The target is a DUF2493 domain-containing protein from Burkholderia. Its binding site combines strands bearing aromatic and aliphatic side chains with neighbouring loops and helical residues that offer charges and backbone hydrogen bonds.

Target sequence: MTTTIEFRRWNGRRKYVFCFWEDGELKIFKDAEVAGRWAERQGFKATFVDGEIKVIVCGGREYQDRERVFSVLDSIHAETPITVLIQGGARGADDMAFQWGLRSKGSGMELITVHAEWKKHGRRAGPIRNAQMLEENPHLVVAFPGGRGTADMVRQAKAAGVPVMEVE

Starting binder, a helical miniprotein of 86 residues: SSEKFFEKALEILQELAKMFKKIEESAKRIPEFYLLKIVRAEDNEEILKAVEEAIERGYERMKKIGLDPEAFKKFGDKLLKELRAQ

Predicted structure:
Amino acid sequence: MTTTIEFRRWNGRRKYVFCFWEDGELKIFKDAEVAGRWAERQGFKATFVDGEIKVIVCGGREYQDRERVFSVLDSIHAETPITVLIQGGARGADDMAFQWGLRSKGSGMELITVHAEWKKHGRRAGPIRNAQMLEENPHLVVAFPGGRGTADMVRQAKAAGVPVMEVE
Amino acid sequence: SSEKFFEKALEILQELAKMFKKIEESAKRIPEFYLLKIVRAEDNEEILKAVEEAIERGYERMKKIGLDPEAFKKFGDKLLKELRAQ
């Protein structure tokens, strides 16, 4: 059997790649050529995939500052390219995030909508849906101004150790 | 120099990642996310901020999974002091 090592990479000025090696050790290399030579010395074939960056967006159903939502997401995306955008399917911030994501879908961005199941869970549907979004193992939660549902999303994200950007 | 600061930050990230060795796939997201932020940063202030955030997120993760978050924080603060001295 051919044994392979999967390296993750990002596009940008620096071409660093990384993998999790034996016992979960993080290995970082300045580029794919150096990583490939290292893998060959270990007796392995290197493969390279793009890094995945998952971001949850939440905020109030009455939040209407579309330009703010787009500006913040544009800034994050420029700094740390988002590959998966996750939101809860509500009006307001969720919908604006979804619309922002549609603009980028032709470039390969994945859009995930996690709907609350009100008939199944009643008033617990919102918190359950927020937990379901965190099951995607996101890298960041971006929270625009909102009410109790947004506060619950932020609370759960912090409890899970997921970074939260609370937009003002 | 700027490049020495960057290389030190990468070493710090690798040391922090050792604390998450053999943990759930979701815990590996922390070093992945901050590695990208560090390699794309345009100046040392952005790098420093990324390292500070990585330590804070690691603290919250250690607390969540029931490990010793205060020991992690103390270790991270020591590394951060070393970075600032570059």

All structures and changes in binding here are computed; none is measured. Each variant is made from, and compared with, the best design so far, called the parent. Mutations are always in the binder, and target residues are marked as such.

What does E24D/S26E/L36E do to the starting binder?

Result: It is predicted to impair binding. In the parent, L36 on helix 2 rests against target W10, I53 and T80, while E24 and S26 contribute little contact. The variant cannot be placed reliably, but a charge in that largely nonpolar patch is a plausible cost.

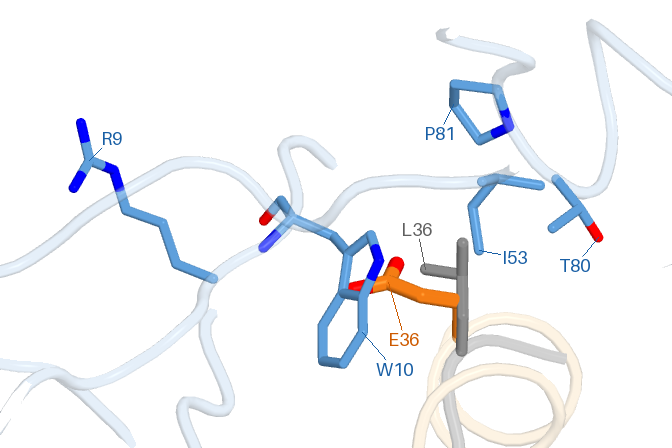
L36E overlaid on the parent's pose near target W10, I53 and T80, with the old side chain gray, the new one orange and target residues blue. Here and below, any dashes link polar atoms that lie close in one sampled model; a bond that most other predictions lack is treated as absent in the text.

How does L36A/R40N/R61H fare?

Result: It comes out far ahead in the prediction and becomes the parent. A36 keeps the leucine's partners, target W10, I53 and T80. Further along helix 2, N40 still hydrogen-bonds to the target backbone at A78 and E79, and exchanges target N11 for R13. On helix 3, H61 gives up a bond to the backbone of target A160. Shorter side chains may let helix 2 seat better, though no single mutation can be credited.

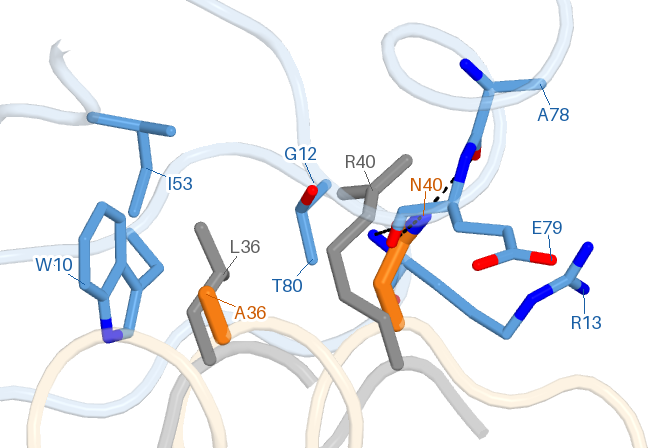
R40N and L36A with target W10, R13, I53, A78, E79 and T80.

What follows from E32Q/K37S, both on helix 2?

Result: This is a far poorer predicted binder. The parent's E32 lies against target F18 and F20 and hydrogen-bonds to target H139, while K37 forms a salt bridge with target E79. No dependable pose emerges for the variant, which suggests that one or both charges help position the helix.

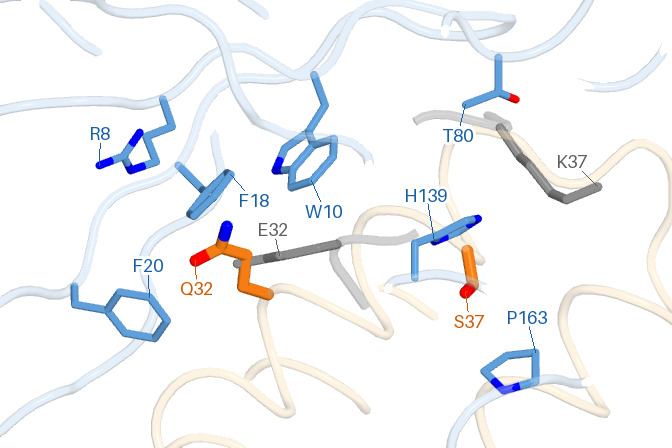
E32Q and K37S with target R8, F18, F20, T80 and H139.

Does K22N/R29K/F33A change predicted binding?

Result: It is expected to hurt badly, and its placement is uncertain. In the parent, F33 covers target I53, T80 and H139, R29 bonds to the backbone of target N137, and loop residue K22 has no lasting partner. Removing the ring's nonpolar bulk is a likely cause, although R29K may share the blame.

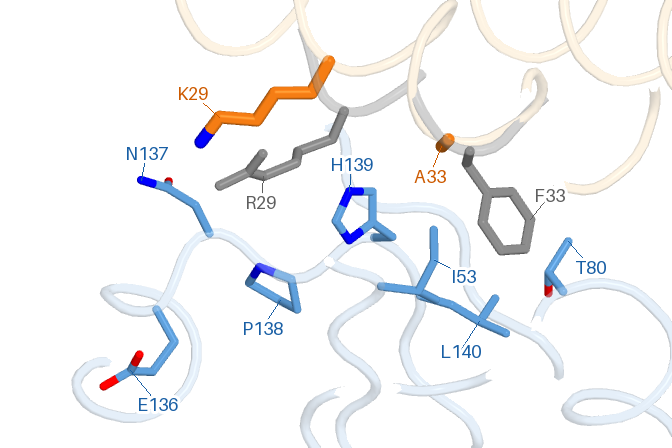
R29K and F33A overlaid on the parent's pose, with target I53, T80, N137 and H139.

What about A17G/L35V, on helices 1 and 2?

Result: The variant falls behind in the prediction. L35 reaches target W10, F18 and I28, but valine retains only F18. G17 just grazes target L26, where alanine sat snugly. Both mutations thin the nonpolar contact, and glycine may also loosen its helix.

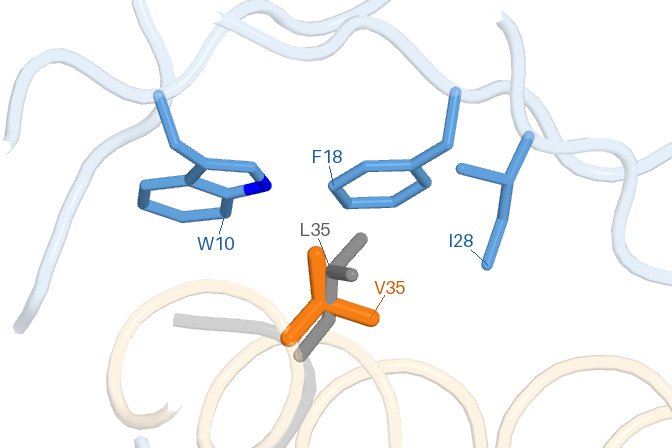
L35V with target W10, F18 and I28.

How does F33K/K37R compare with the parent?

Result: It is predicted to be very damaging. K33 keeps target H139 but leaves target I53 and T80, and R37 meets target P163 instead of pairing with target E79. The whole binder shifts, perhaps because two anchors change together.

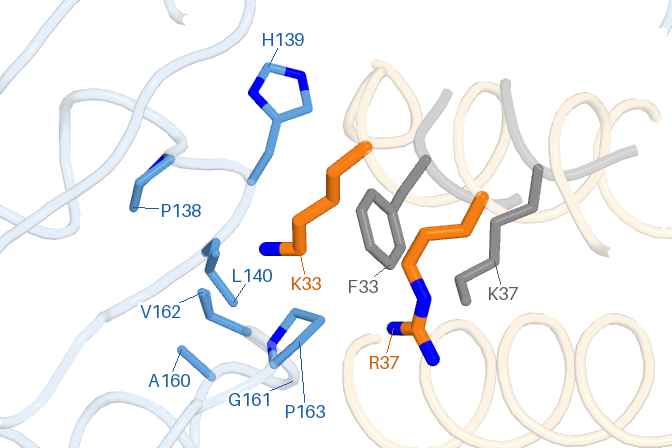
F33K and K37R with target H139, L140 and P163.

What is the effect of S26P/P31A on helix 2?

Result: Predicted binding improves greatly, and this variant becomes the parent. S26 only brushed target A160, whereas P26 rests on target G161. A31 retains the contact with target F20. Elsewhere, binder I23 gains target F20 and binder I30 gains target P163. Proline generally suits the start of a helix better than its interior, so the pair may improve the helix's shape.

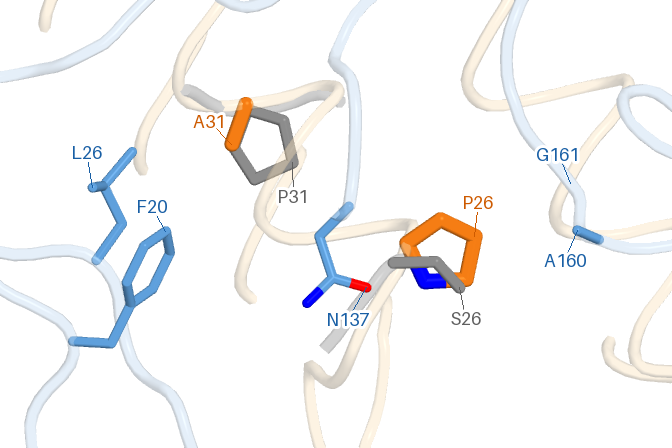
P31A and S26P with target F20, L26, A160 and G161.

Where does F33L/M62A leave the design?

Result: The pair is predicted to be tolerated, with no gain, so the parent stays. F33 contacts target I53, T80, H139 and L140, while leucine only skims the first three. Position 62, on helix 3, has no steady target contact either way.

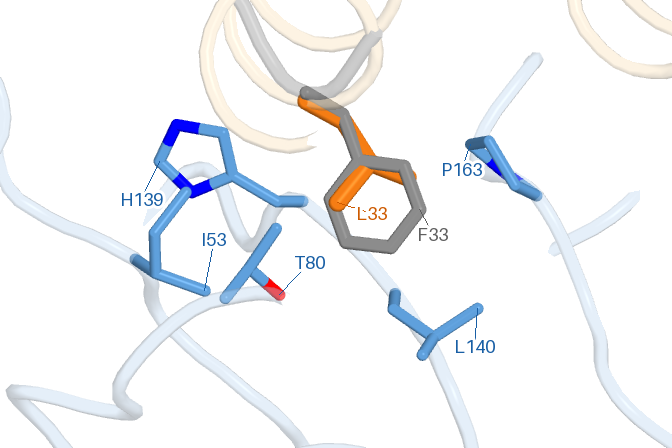
F33L with target I53, T80, H139, L140 and P163.

And F33L/P69A?

Result: It comes out about level in the prediction and is not kept. L33 holds only target H139, and position 69 on helix 4 makes no lasting contact. An aromatic ring appears dispensable at position 33 when a sizeable nonpolar side chain replaces it.

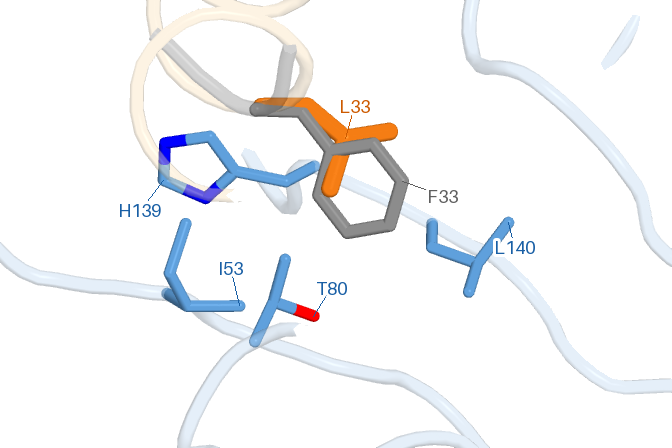
F33L with target I53, T80, H139 and L140.

What happens with F6Y/H61E?

Result: The variant is a poorer predicted binder. On helix 1, F6 lies against target R14 and Y16, but tyrosine keeps only R14. Position 61 hardly reaches target G161 in either form. The lost aromatic contact may matter, though the new charge cannot be excluded.

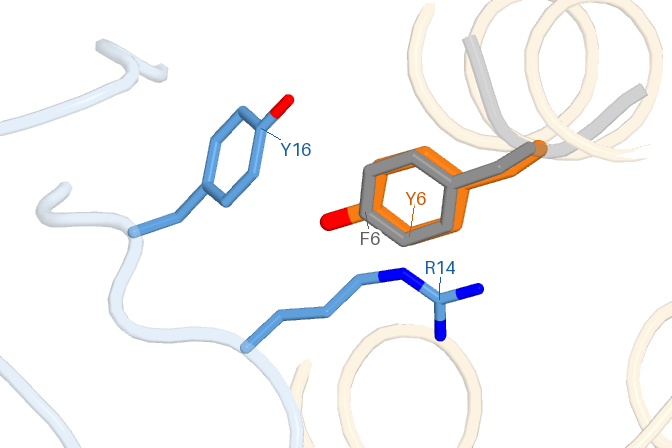
F6Y with target R14 and Y16.

How does I23V/E32R/L35F perform?

Result: It is predicted to impair binding severely. R32 keeps the hydrogen bond to target H139 but loses the salt bridge with target R8, whose charge it now shares. F35 adds target Y16 and V17 to its partners, and loop residue V23 still meets target F20 and G24. Charge reversal, or crowding by the larger ring, may outweigh the added contacts.

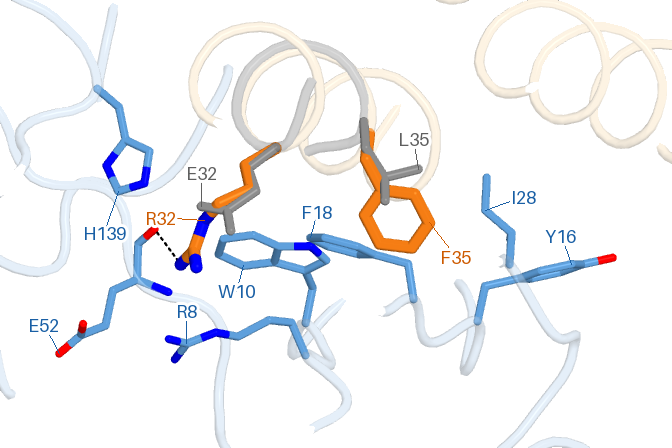
E32R and L35F with target R8, W10, Y16, F18, I28 and H139.

What does P26E/F33K do?

Result: It lands far behind in the prediction. Position 26 loses target G161, position 33 loses target I53, T80, H139 and L140, and neither finds another steady partner. Charged side chains seem poorly suited to one or both spots.

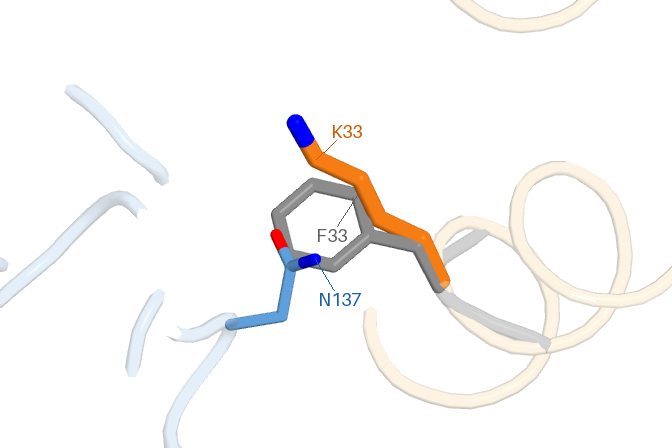
F33K, with the parent overlaid on the variant's pose, and target N137.

How does the prediction respond to F6D/A31P?

Result: These mutations are expected to hurt. D6 forms a salt bridge with target R14 but abandons target Y16. P31 only grazes target F20 and L26, and binder I23 loses its hold on target F20 and G24. The new charge pair apparently cannot make up for the lost packing.

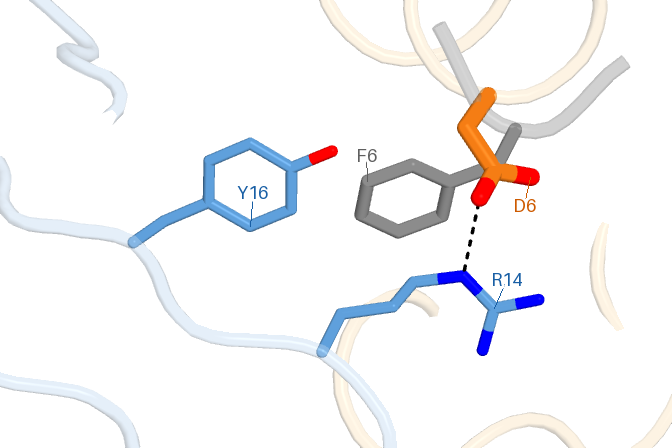
F6D with target R14 and Y16.

What comes of L10T/A41L?

Result: Predicted binding is about unchanged, and the parent stands. On helix 1, threonine loosens the contact with target Y16 and I28. In the loop after helix 2, L41 reaches target E79 and makes a backbone hydrogen bond to target R14. The losses and gains may cancel.

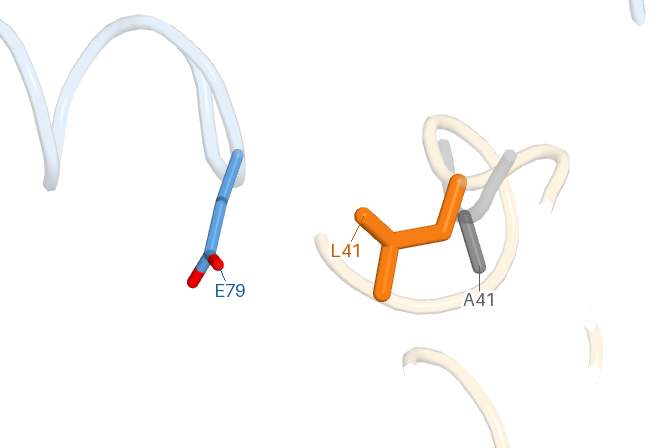
A41L with target E79.

Does Q14E/A41S make a difference?

Result: It is expected neither to help nor to hurt, and is not carried forward. E14 on helix 1 preserves the hydrogen bond to the backbone of target I28, though it loses target L26. S41 bonds to target R14 through the backbone, as leucine did, so that bond seems to need no particular side chain.

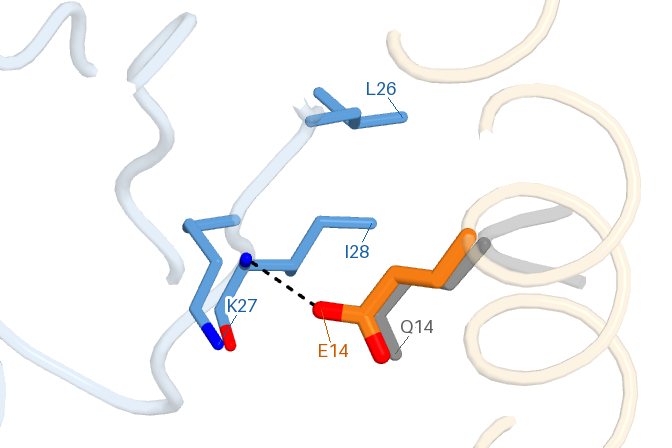
Q14E with target L26, K27 and I28.

How does K21Y/F33H/E42W turn out?

Result: It is a much poorer predicted binder. H33 leaves target I53 and T80 and only brushes target H139 and L140. In the loops, position 21 still skims target D23 and position 42 still rests on target R13. The more polar ring at 33 is the likeliest cause, although it is not tested alone.

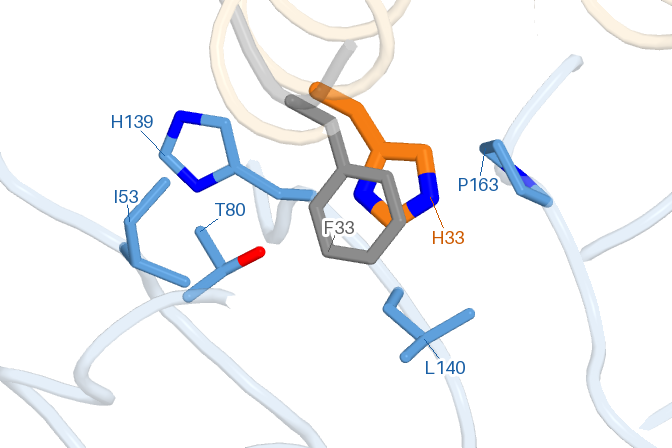
F33H with target I53, T80, H139 and L140.

What is predicted for F33L/E45K/H61R?

Result: The set is predicted to be tolerated without advantage, so the parent remains. L33 retains target H139, R61 settles against target G161, and position 45 on helix 3 has no steady partner. That arginine can return at 61 hints that the earlier gain from L36A/R40N/R61H owed more to the other two mutations.

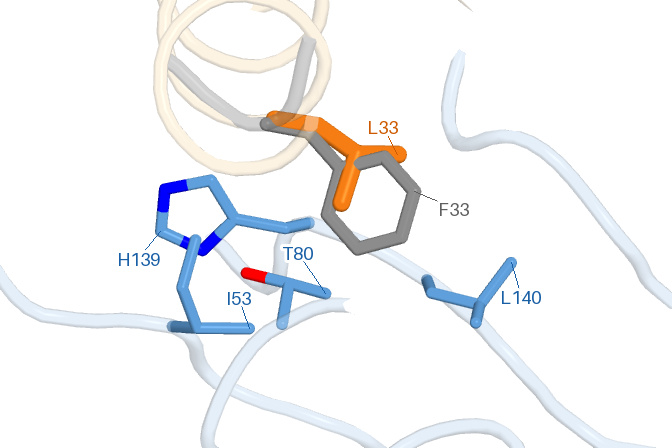
F33L beside target I53, T80, H139 and L140.

The best design overall carries S26P/P31A/L36A/R40N/R61H and is a far better predicted binder than the start, with a confidently modelled interface.

Final sequence: SSEKFFEKALEILQELAKMFKKIEEPAKRIAEFYLAKIVNAEDNEEILKAVEEAIERGYEHMKKIGLDPEAFKKFGDKLLKELRAQ

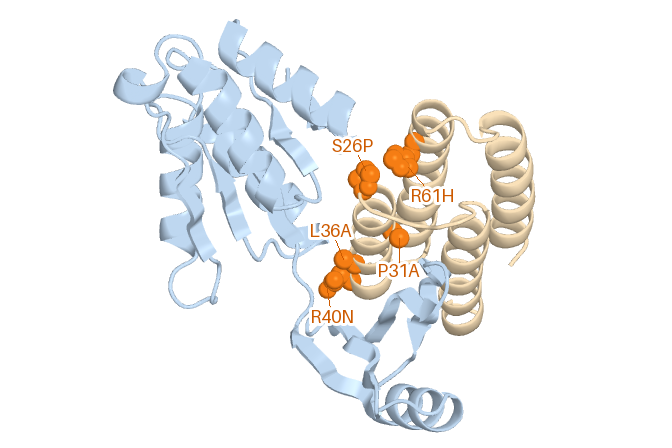
The final complex, with the target pale blue, the binder pale orange and side chains that differ from the start as orange spheres.

The predictions favor a binder whose helix 2 carries the interface. They prefer phenylalanine or leucine at 33, facing target I53, T80 and H139, and leucine at 35 against target W10, F18 and I28. Around this nonpolar core, binder E32 and K37 complement target R8 and E79. Proline at 26 with alanine at 31 is favored, as is alanine at 36 with asparagine at 40, though these were tested only in combination. On helix 1, the favored design keeps F6 against target Y16, A17 against target L26, and a side chain at 14 that can hydrogen-bond to the backbone of target I28.

Judging from variants with several mutations each, the predictions disfavor tiny, polar or charged residues at 33, glutamate at 26 or 36, and replacing E32 or K37. They also argue against resizing L35, exchanging F6 for a more polar residue, and putting proline back at 31.